The target is a Roadblock/LC7 domain-containing protein from Rhodobacterales, possibly one domain of a longer chain. Its binding site spans helices, strands and connecting loops, and the binder is an antibody Fv.

Target sequence: MKIQDHLDQLRKSSFGCNLAAFGDISSGLILRSSSDRPCPRELLDSLCEDAIRCFALADRHSRPEGTESDVYGASVISFTARRSHVFARNDTETDDVVCAIIEQAQAIDPVLRAARETAEKISEDST

Starting design: VH: QVQLQESGGGLVQPRGSLKLSCAASGFNFRIKSMNWVRQAPGKGLEWVARISNIFLDSATYYADSVRDRFTISRDDSQSMLYLQMNNLKTEDTGIYYCVRQGLYYTFDYWGQGTTLTVSS VL: DIQLTQSPSSLAVSAGEKVTMNCKSSQNLFKPGILLNSLAWYRQKPGQSPKLLIYWADIRRSGVPDRFTGSGSGTDFTLTISSVQAEDLAVYYCKQGYSQPTFGGGTKLEIK

In silico complex, binder last:
């Protein structure tokens, strides 16, 4: 599957999700996005910057061995109007991030799991 | 896991040419920016060139010291990085490392290096 | 071009001692958009290629021992080894990623 197909699947299968994106933390850029509306470049740049700050904060506070903190501890909720931003990466040493924007205050766990699975699939796509 | 293996180093006369290769494995090569870094004998590290991932159009960047003489390239289907070096100078002598770009322009994985000697 | 000046150029200490080495940048390495400093530290053991230790000035890479601590902001950065061990014999380089990458000249650490 192409990266775009993975993002489309994440967005359409996640209740209340209006944006799914794949970013490269090493360059600070969103490389691909799936959205139900036009998405300005400034929004995508801000999203990648937020992911970088979130992961740097998590990395600073240590990552206890074998904990499930990656499921919840590597995510940041940022509110603009009525939205949550979910950031997922496969592990702390990757520079790939999957982002999702959720329109309402929804249970984050299903979207976080889906975003982590999407990040895993993209990371494993070596064919 | 992540492996980078350089090859193609050797002894070359001034104004000669040489092409270095780097075989990459253990990661999705086409989505990573790659670099060459060199180290002259008894001296520090010097960044030489970068080639961006496929989504950034594989854009290339060069240190001033090698601009117009060196060409970085990649073959994503074979997970190979290259450095074509032309018009070589004695100052180009050193160990050349294949380097993967990580978090915000860090160099997270390095090969073992291949040695270039430019001498008459 | 951003110049990085490392000091001291070399030092020798006994195992168990604390070591501090410095990196000074000719320009501010703080990126306001991400609120992070684009400064990294690398260790090169004899006969080996460099390895990344610290990124964003103060974040340890996974697997790097707690005795290594990065600190500083803006133009002044420090790498501290709280209790030096024999395997810490190496040259330590700082590197900026704010613009086209440049390295400091290195600090050679010897263990008596």
């Amino acid at each position: 599957m192409k990266i775009q197909d993975h993002l489309d699947q994440l967005r359409k299968s996640s209740f209340g999700c209006n944006l799914a994106a794949f970013g490269d933390i090493s360059s600070g850029l969103i490389l691909r996005s799936s959205s139900d509306r036009p998405c300005p470049r400034e929004l995508l740049d801000s999203l990648c910057e937020d992911a970088i700050r979130c992961f740097a904060l998590a990395d600073r506070h240590s990552r206890p061995e074998g904990t499930e903190s990656d499921v919840y501890g590597a995510s940041v909720i940022s509110f603009t109007a009525r939205r949550s931003h979910v950031f997922a990466r496969n592990d702390t040493e990757t520079d790939d991030v999957v982002c999702a924007i959720i329109e309402q205050a929804q249970a984050i766990d299903p979207v976080l799991r889906a975003a982590r699975e999407t990040a895993e699939k993209i990371s494993e796509d070596s064919t | 896991q992540v492996q980078l293996q350089e090859s193609g180093g050797g002894l070359v006369q001034p104004r000669g040419s040489l092409k270095l290769s780097c075989a990459a494995s253990g990661f999705n090569f086409r989505i990573k920016s790659m670099n060459w870094v060199r180290q002259a004998p008894g001296k520090g590290l010097e960044w030489v060139a970068r080639i961006s991932n496929i989504f950034l159009d594989s854009a290339t960047y060069y240190a001033d010291s090698v601009r117009d003489r060196f060409t970085i390239s990649r073959d994503d289907s074979q997970s190979m990085l290259y450095l074509q070096m032309n018009n070589l100078k004695t100052e180009d002598t050193g160990i050349y490392y294949c380097v993967r770009q990580g978090l915000y322009y860090t160099f997270d994985y390095w090969g073992q290096g291949t040695t270039l000697t430019v001498s008459s | 071009d951003i110049q990085l000046t490392q000091s001291p150029s070399s030092l020798a200490v006994s195992a168990g001692e604390k070591v501090t080495m410095n990196c000074k940048s000719s320009q501010n390495l703080f990126k306001p958009g991400i609120l992070l400093n684009s400064l990294a530290w690398y260790r090169q053991k004899p006969g080996q290629s460099p390895k990344l230790l610290i990124y964003w000035a103060d974040i340890r890479r996974s697997g790097v021992p707690d005795r290594f601590t990065g600190s500083g902001s803006g133009t002044d950065f420090t790498l501290t080894i709280s209790s030096v061990q024999a395997e810490d014999l190496a040259v330590y380089y700082c590197k900026q990623g704010y613009s086209q990458p440049t390295f400091g000249g290195g600090t050679k650490l010897e263990i008596k």

All structures and binding effects here were computed, not measured. Numbering runs sequentially along each chain, with no antibody scheme. Binder residues are marked heavy or light, and unmarked residues belong to the target.

At the start, the heavy chain gripped the region around I25, S26, L31, D95 and D96, while the light chain lay along the helix carrying I52, A56, D59 and R60.

Predicted binding for the light S62H variant was stronger than for the starting design. This CDR-L2 serine had only grazed E93, whereas histidine packed against E68 and hydrogen-bonded to its backbone. The pose also shifted, bringing heavy F55 onto F22, so the gain may not have been purely local. The edit was kept.

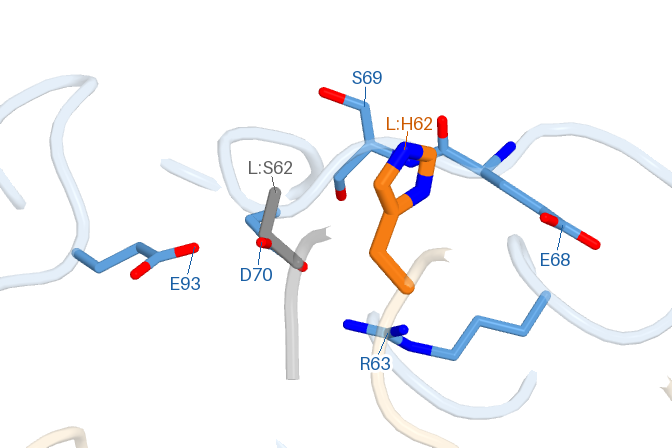
Light S62H near target E68 and E93, with the old side chain gray, the new one orange and target residues blue. Here and below, any dashes link polar atoms that lie close in one sampled model; the text goes by what most predictions agree on, which may be fewer bonds.

Together, heavy I31L + heavy F55L + light D58Q decreased the computed affinity. In CDR-H2, heavy L55 kept F22 and reached L31 and R32, but gave up the ring's packing on I3, D96 and I122. Light Q58, being neutral, lost the salt bridge to R60, while heavy L31 made only glancing contacts. Either loss could have mattered, and the set was dropped.

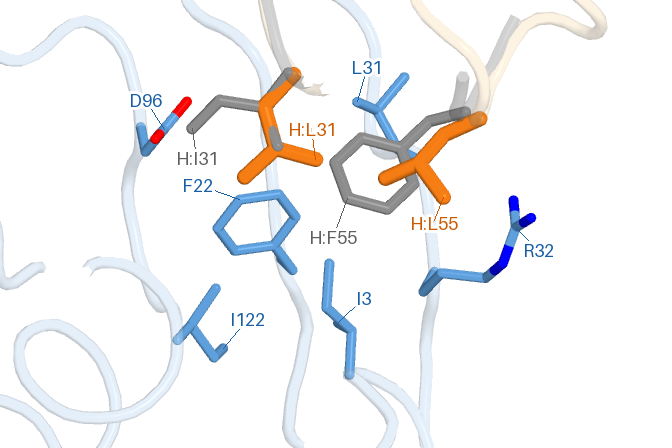
Heavy F55L and heavy I31L, with the old binder laid onto the new pose, near target I3, F22, L31, R32 and I122.

Taken on its own, heavy N53R strongly favored binding in the model. The CDR-H2 asparagine had hardly reached D24 and D96, but arginine formed salt bridges with both. A long, positive side chain plausibly suited this pair of carboxylates, and the edit joined light S62H in the best design so far.

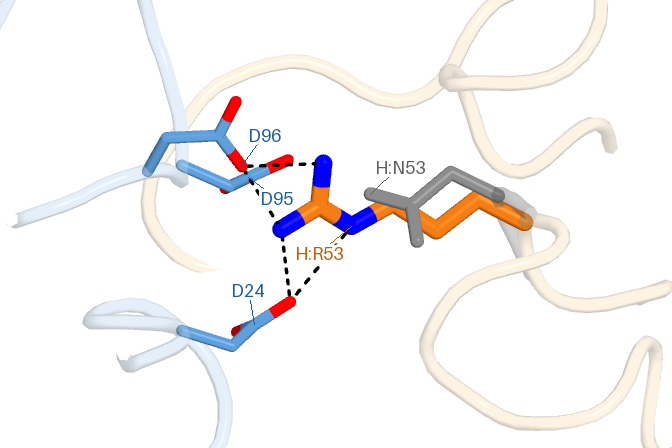
Heavy N53R with target D24, D95 and D96.

The predicted affinity of heavy Y104R came out behind the best design so far. The CDR-H3 tyrosine had packed on I25 and I52. Arginine kept a hydrogen bond to S26 but left both isoleucines, apparently giving up hydrophobic contact without finding an acidic partner in this setting. It was set aside.

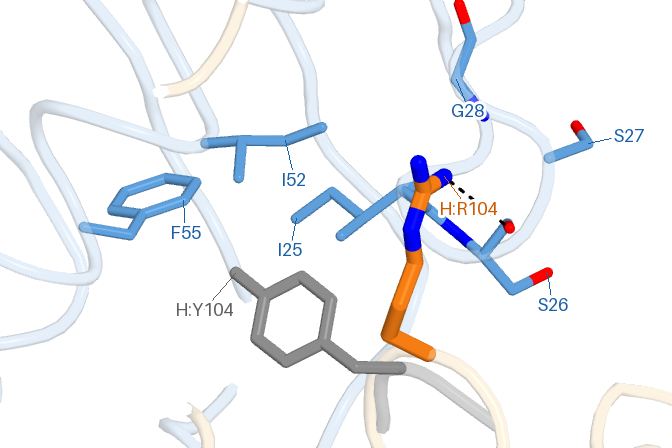
Heavy Y104R with target I25, S26 and I52.

Introduced alone, heavy I31L left the expected affinity about the same. In CDR-H1, leucine packed on S123, which isoleucine had only brushed, but heavy L56 lost its packing on target L31. The best design so far stayed as it was.

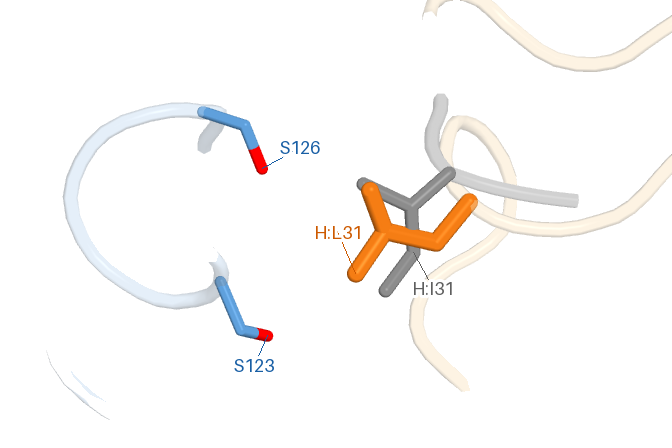
Heavy I31L beside target S123 and S126.

Modelled binding for heavy Y105L was level with the best design so far. Both side chains packed on S26, suggesting that this CDR-H3 contact did not require an aromatic ring. The tyrosine stayed.

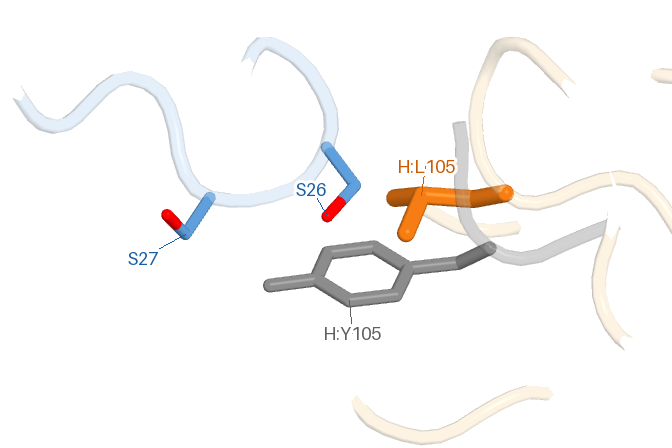
Heavy Y105L beside target S26 and S27.

Heavy F55N sharply decreased the predicted affinity and was discarded. Phenylalanine had packed against I3, F22, I122 and S126. Asparagine still met F22 and hydrogen-bonded to D96 and S126, but those bonds apparently could not replace a ring in a largely hydrophobic pocket.

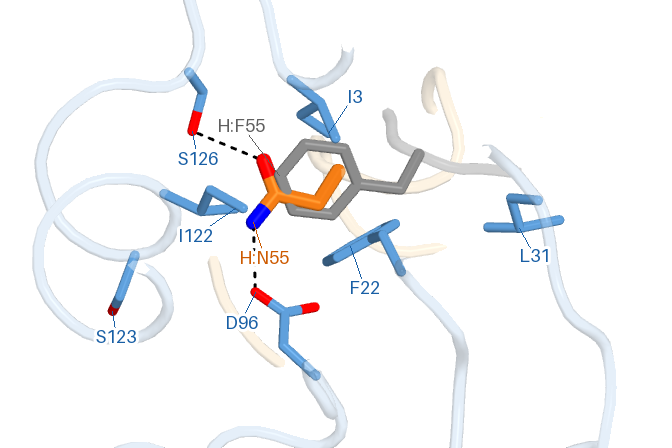
Heavy F55N among target I3, F22, D96, I122 and S126.

Light R60Y appeared neutral for computed binding. The CDR-L2 arginine had no stable contact, while tyrosine packed on R63 and light D66 gained a salt bridge to that residue. Heavy R30 meanwhile let go of T127, perhaps offsetting the gains. The edit was not carried forward.

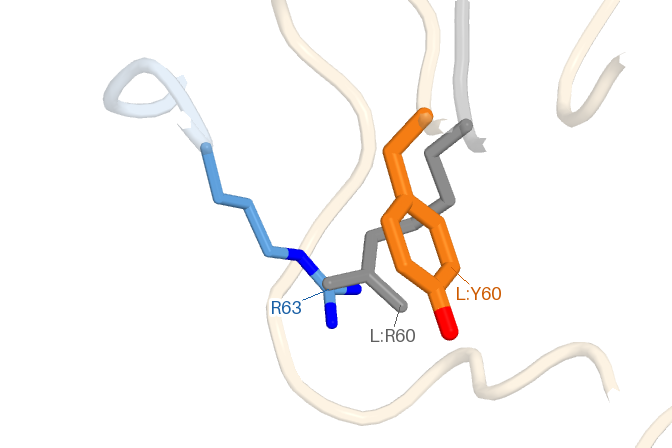
Light R60Y next to target R63.

The light Y55V variant came out behind in predicted affinity. This framework tyrosine had hydrogen-bonded to D59, whereas valine, short and without a hydroxyl, made no lasting contact. Heavy Y104 picked up a bond to D59 but lost its hold on I25 and S26. Light Y55 was retained.

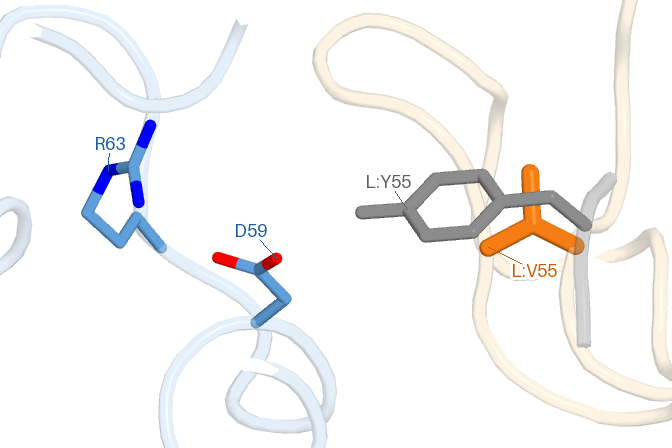
Light Y55V with target D59 and R63.

Light I59Y compromised the expected affinity and was left out. The CDR-L2 isoleucine had sat against A56, D59 and R60, and tyrosine kept only A56 and R60. Heavy Y104 also lost contacts with I25 and S26, so the larger ring may have disturbed the wider fit.

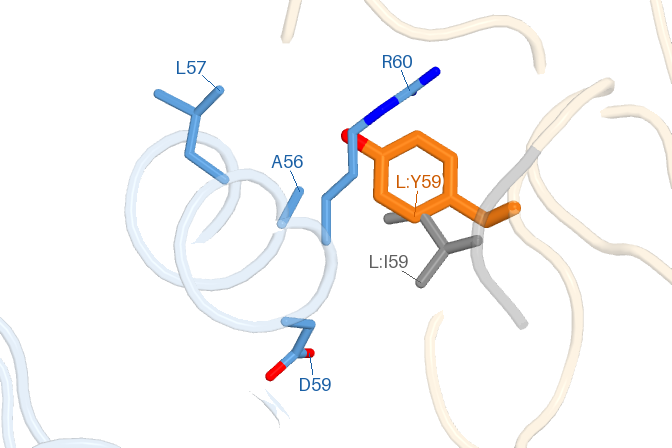
Light I59Y against target A56, D59 and R60.

Predicted binding for heavy I31L + heavy Q101W + heavy Y104R was stronger than for the best design so far. Heavy L31 packed on S123, and in CDR-H3, heavy W101 hydrogen-bonded to the S26 backbone where glutamine had made no persistent contact. Heavy R104 now formed a salt bridge with D59 and bonded to the T92 backbone, despite lying near the like-charged R89.

Alone, heavy I31L had been neutral and heavy Y104R unfavorable. Tryptophan may have taken over at S26 and let the arginine turn toward D59, but it was never tried alone, so the credit belongs to the combination. All three edits were kept.

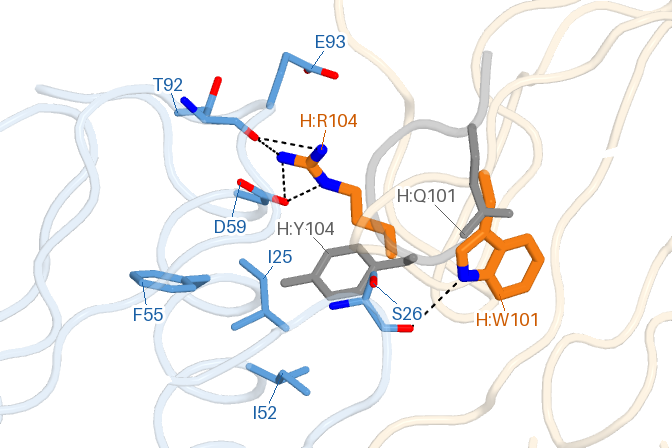
Heavy Y104R and heavy Q101W with target I25, S26, D59 and T92.

Heavy F55W + light G33M + light L36F greatly decreased the computed affinity. Heavy W55 kept I3, F22 and S126 but lost I122. In CDR-L1, light M33 reached I52 and light F36 added R60 to its packing on A56. Elsewhere, heavy-chain contacts with D95 and T92 disappeared. The added bulk may have unsettled the interface, though no single edit can be blamed, and none was kept.

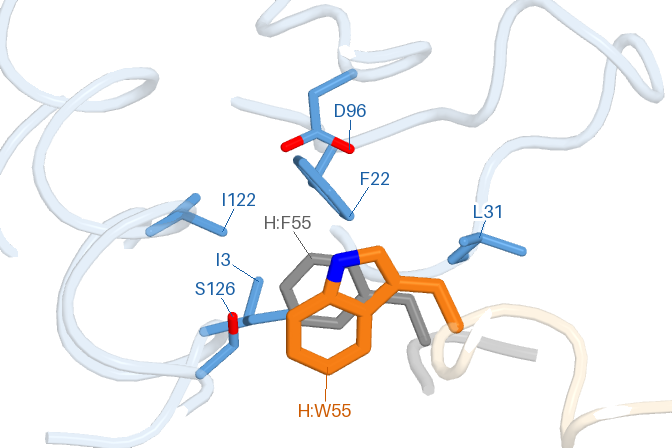
Heavy F55W among target I3, F22, I122 and S126.

Heavy R100F strongly disfavored binding in the model and was dropped. The CDR-H3 arginine had formed a salt bridge with E93, while phenylalanine found no steady partner. Heavy R30 also lost its hydrogen bonds to S123 and S126, so the cost probably extended beyond one charge pair.

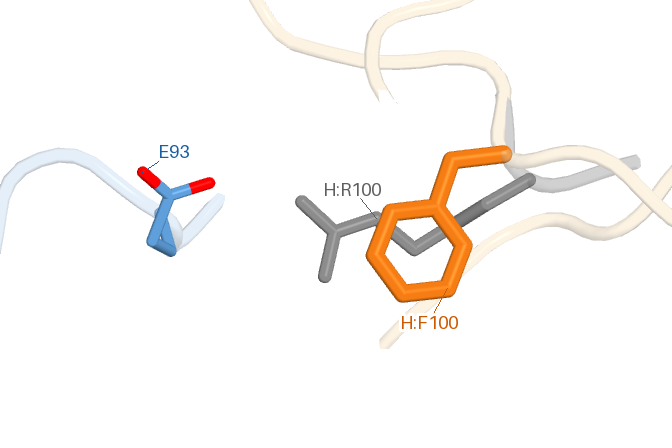
Heavy R100F near target E93.

The predicted affinity of heavy F55E came out behind the best design so far. Glutamate lost the ring's packing on I3, F22, I122 and S126 and merely skimmed L31. A carboxylate was probably ill suited to a hydrophobic pocket beside the acidic D96, and phenylalanine stayed.

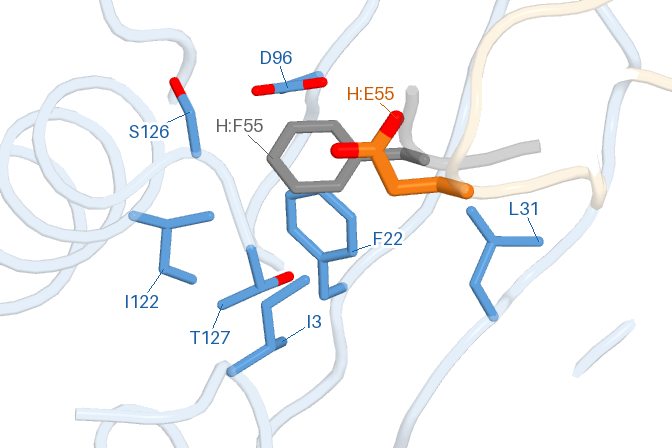
Heavy F55E with target I3, F22, L31, D96 and I122.

The best design overall carried heavy I31L + heavy N53R + heavy Q101W + heavy Y104R + light S62H. It was predicted to bind far better than the start, with a confidently modelled interface.

Final design: VH: QVQLQESGGGLVQPRGSLKLSCAASGFNFRLKSMNWVRQAPGKGLEWVARISRIFLDSATYYADSVRDRFTISRDDSQSMLYLQMNNLKTEDTGIYYCVRWGLRYTFDYWGQGTTLTVSS VL: DIQLTQSPSSLAVSAGEKVTMNCKSSQNLFKPGILLNSLAWYRQKPGQSPKLLIYWADIRRHGVPDRFTGSGSGTDFTLTISSVQAEDLAVYYCKQGYSQPTFGGGTKLEIK

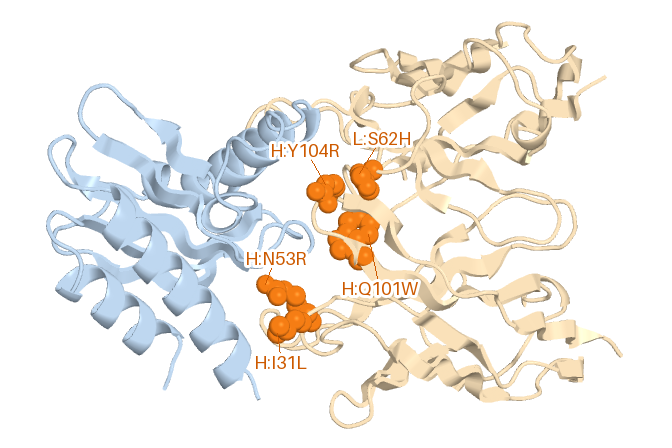
The final complex, with the target pale blue, the binder pale orange and side chains that differ from the start as orange spheres.

For this target, the predictions favor positive side chains facing its acidic residues: arginine at heavy 53 for D24 and D96, and at heavy 100 for E93. Arginine at heavy 104 was favored only alongside heavy W101 and heavy L31, where it reached D59. They also favor phenylalanine at heavy 55 against I3, F22 and I122, tyrosine at light 55 to bond with D59, and isoleucine at light 59 against the helix. Histidine at light 62 helped, although its E68 contact was not evident in the final interface.

Heavy 31, heavy 105 and light 60 tolerated the substitutions tried. The predictions argue against polar or acidic residues at heavy 55, removing the charge at heavy 100, shortening light 55, and assuming that a bulkier side chain will fit better.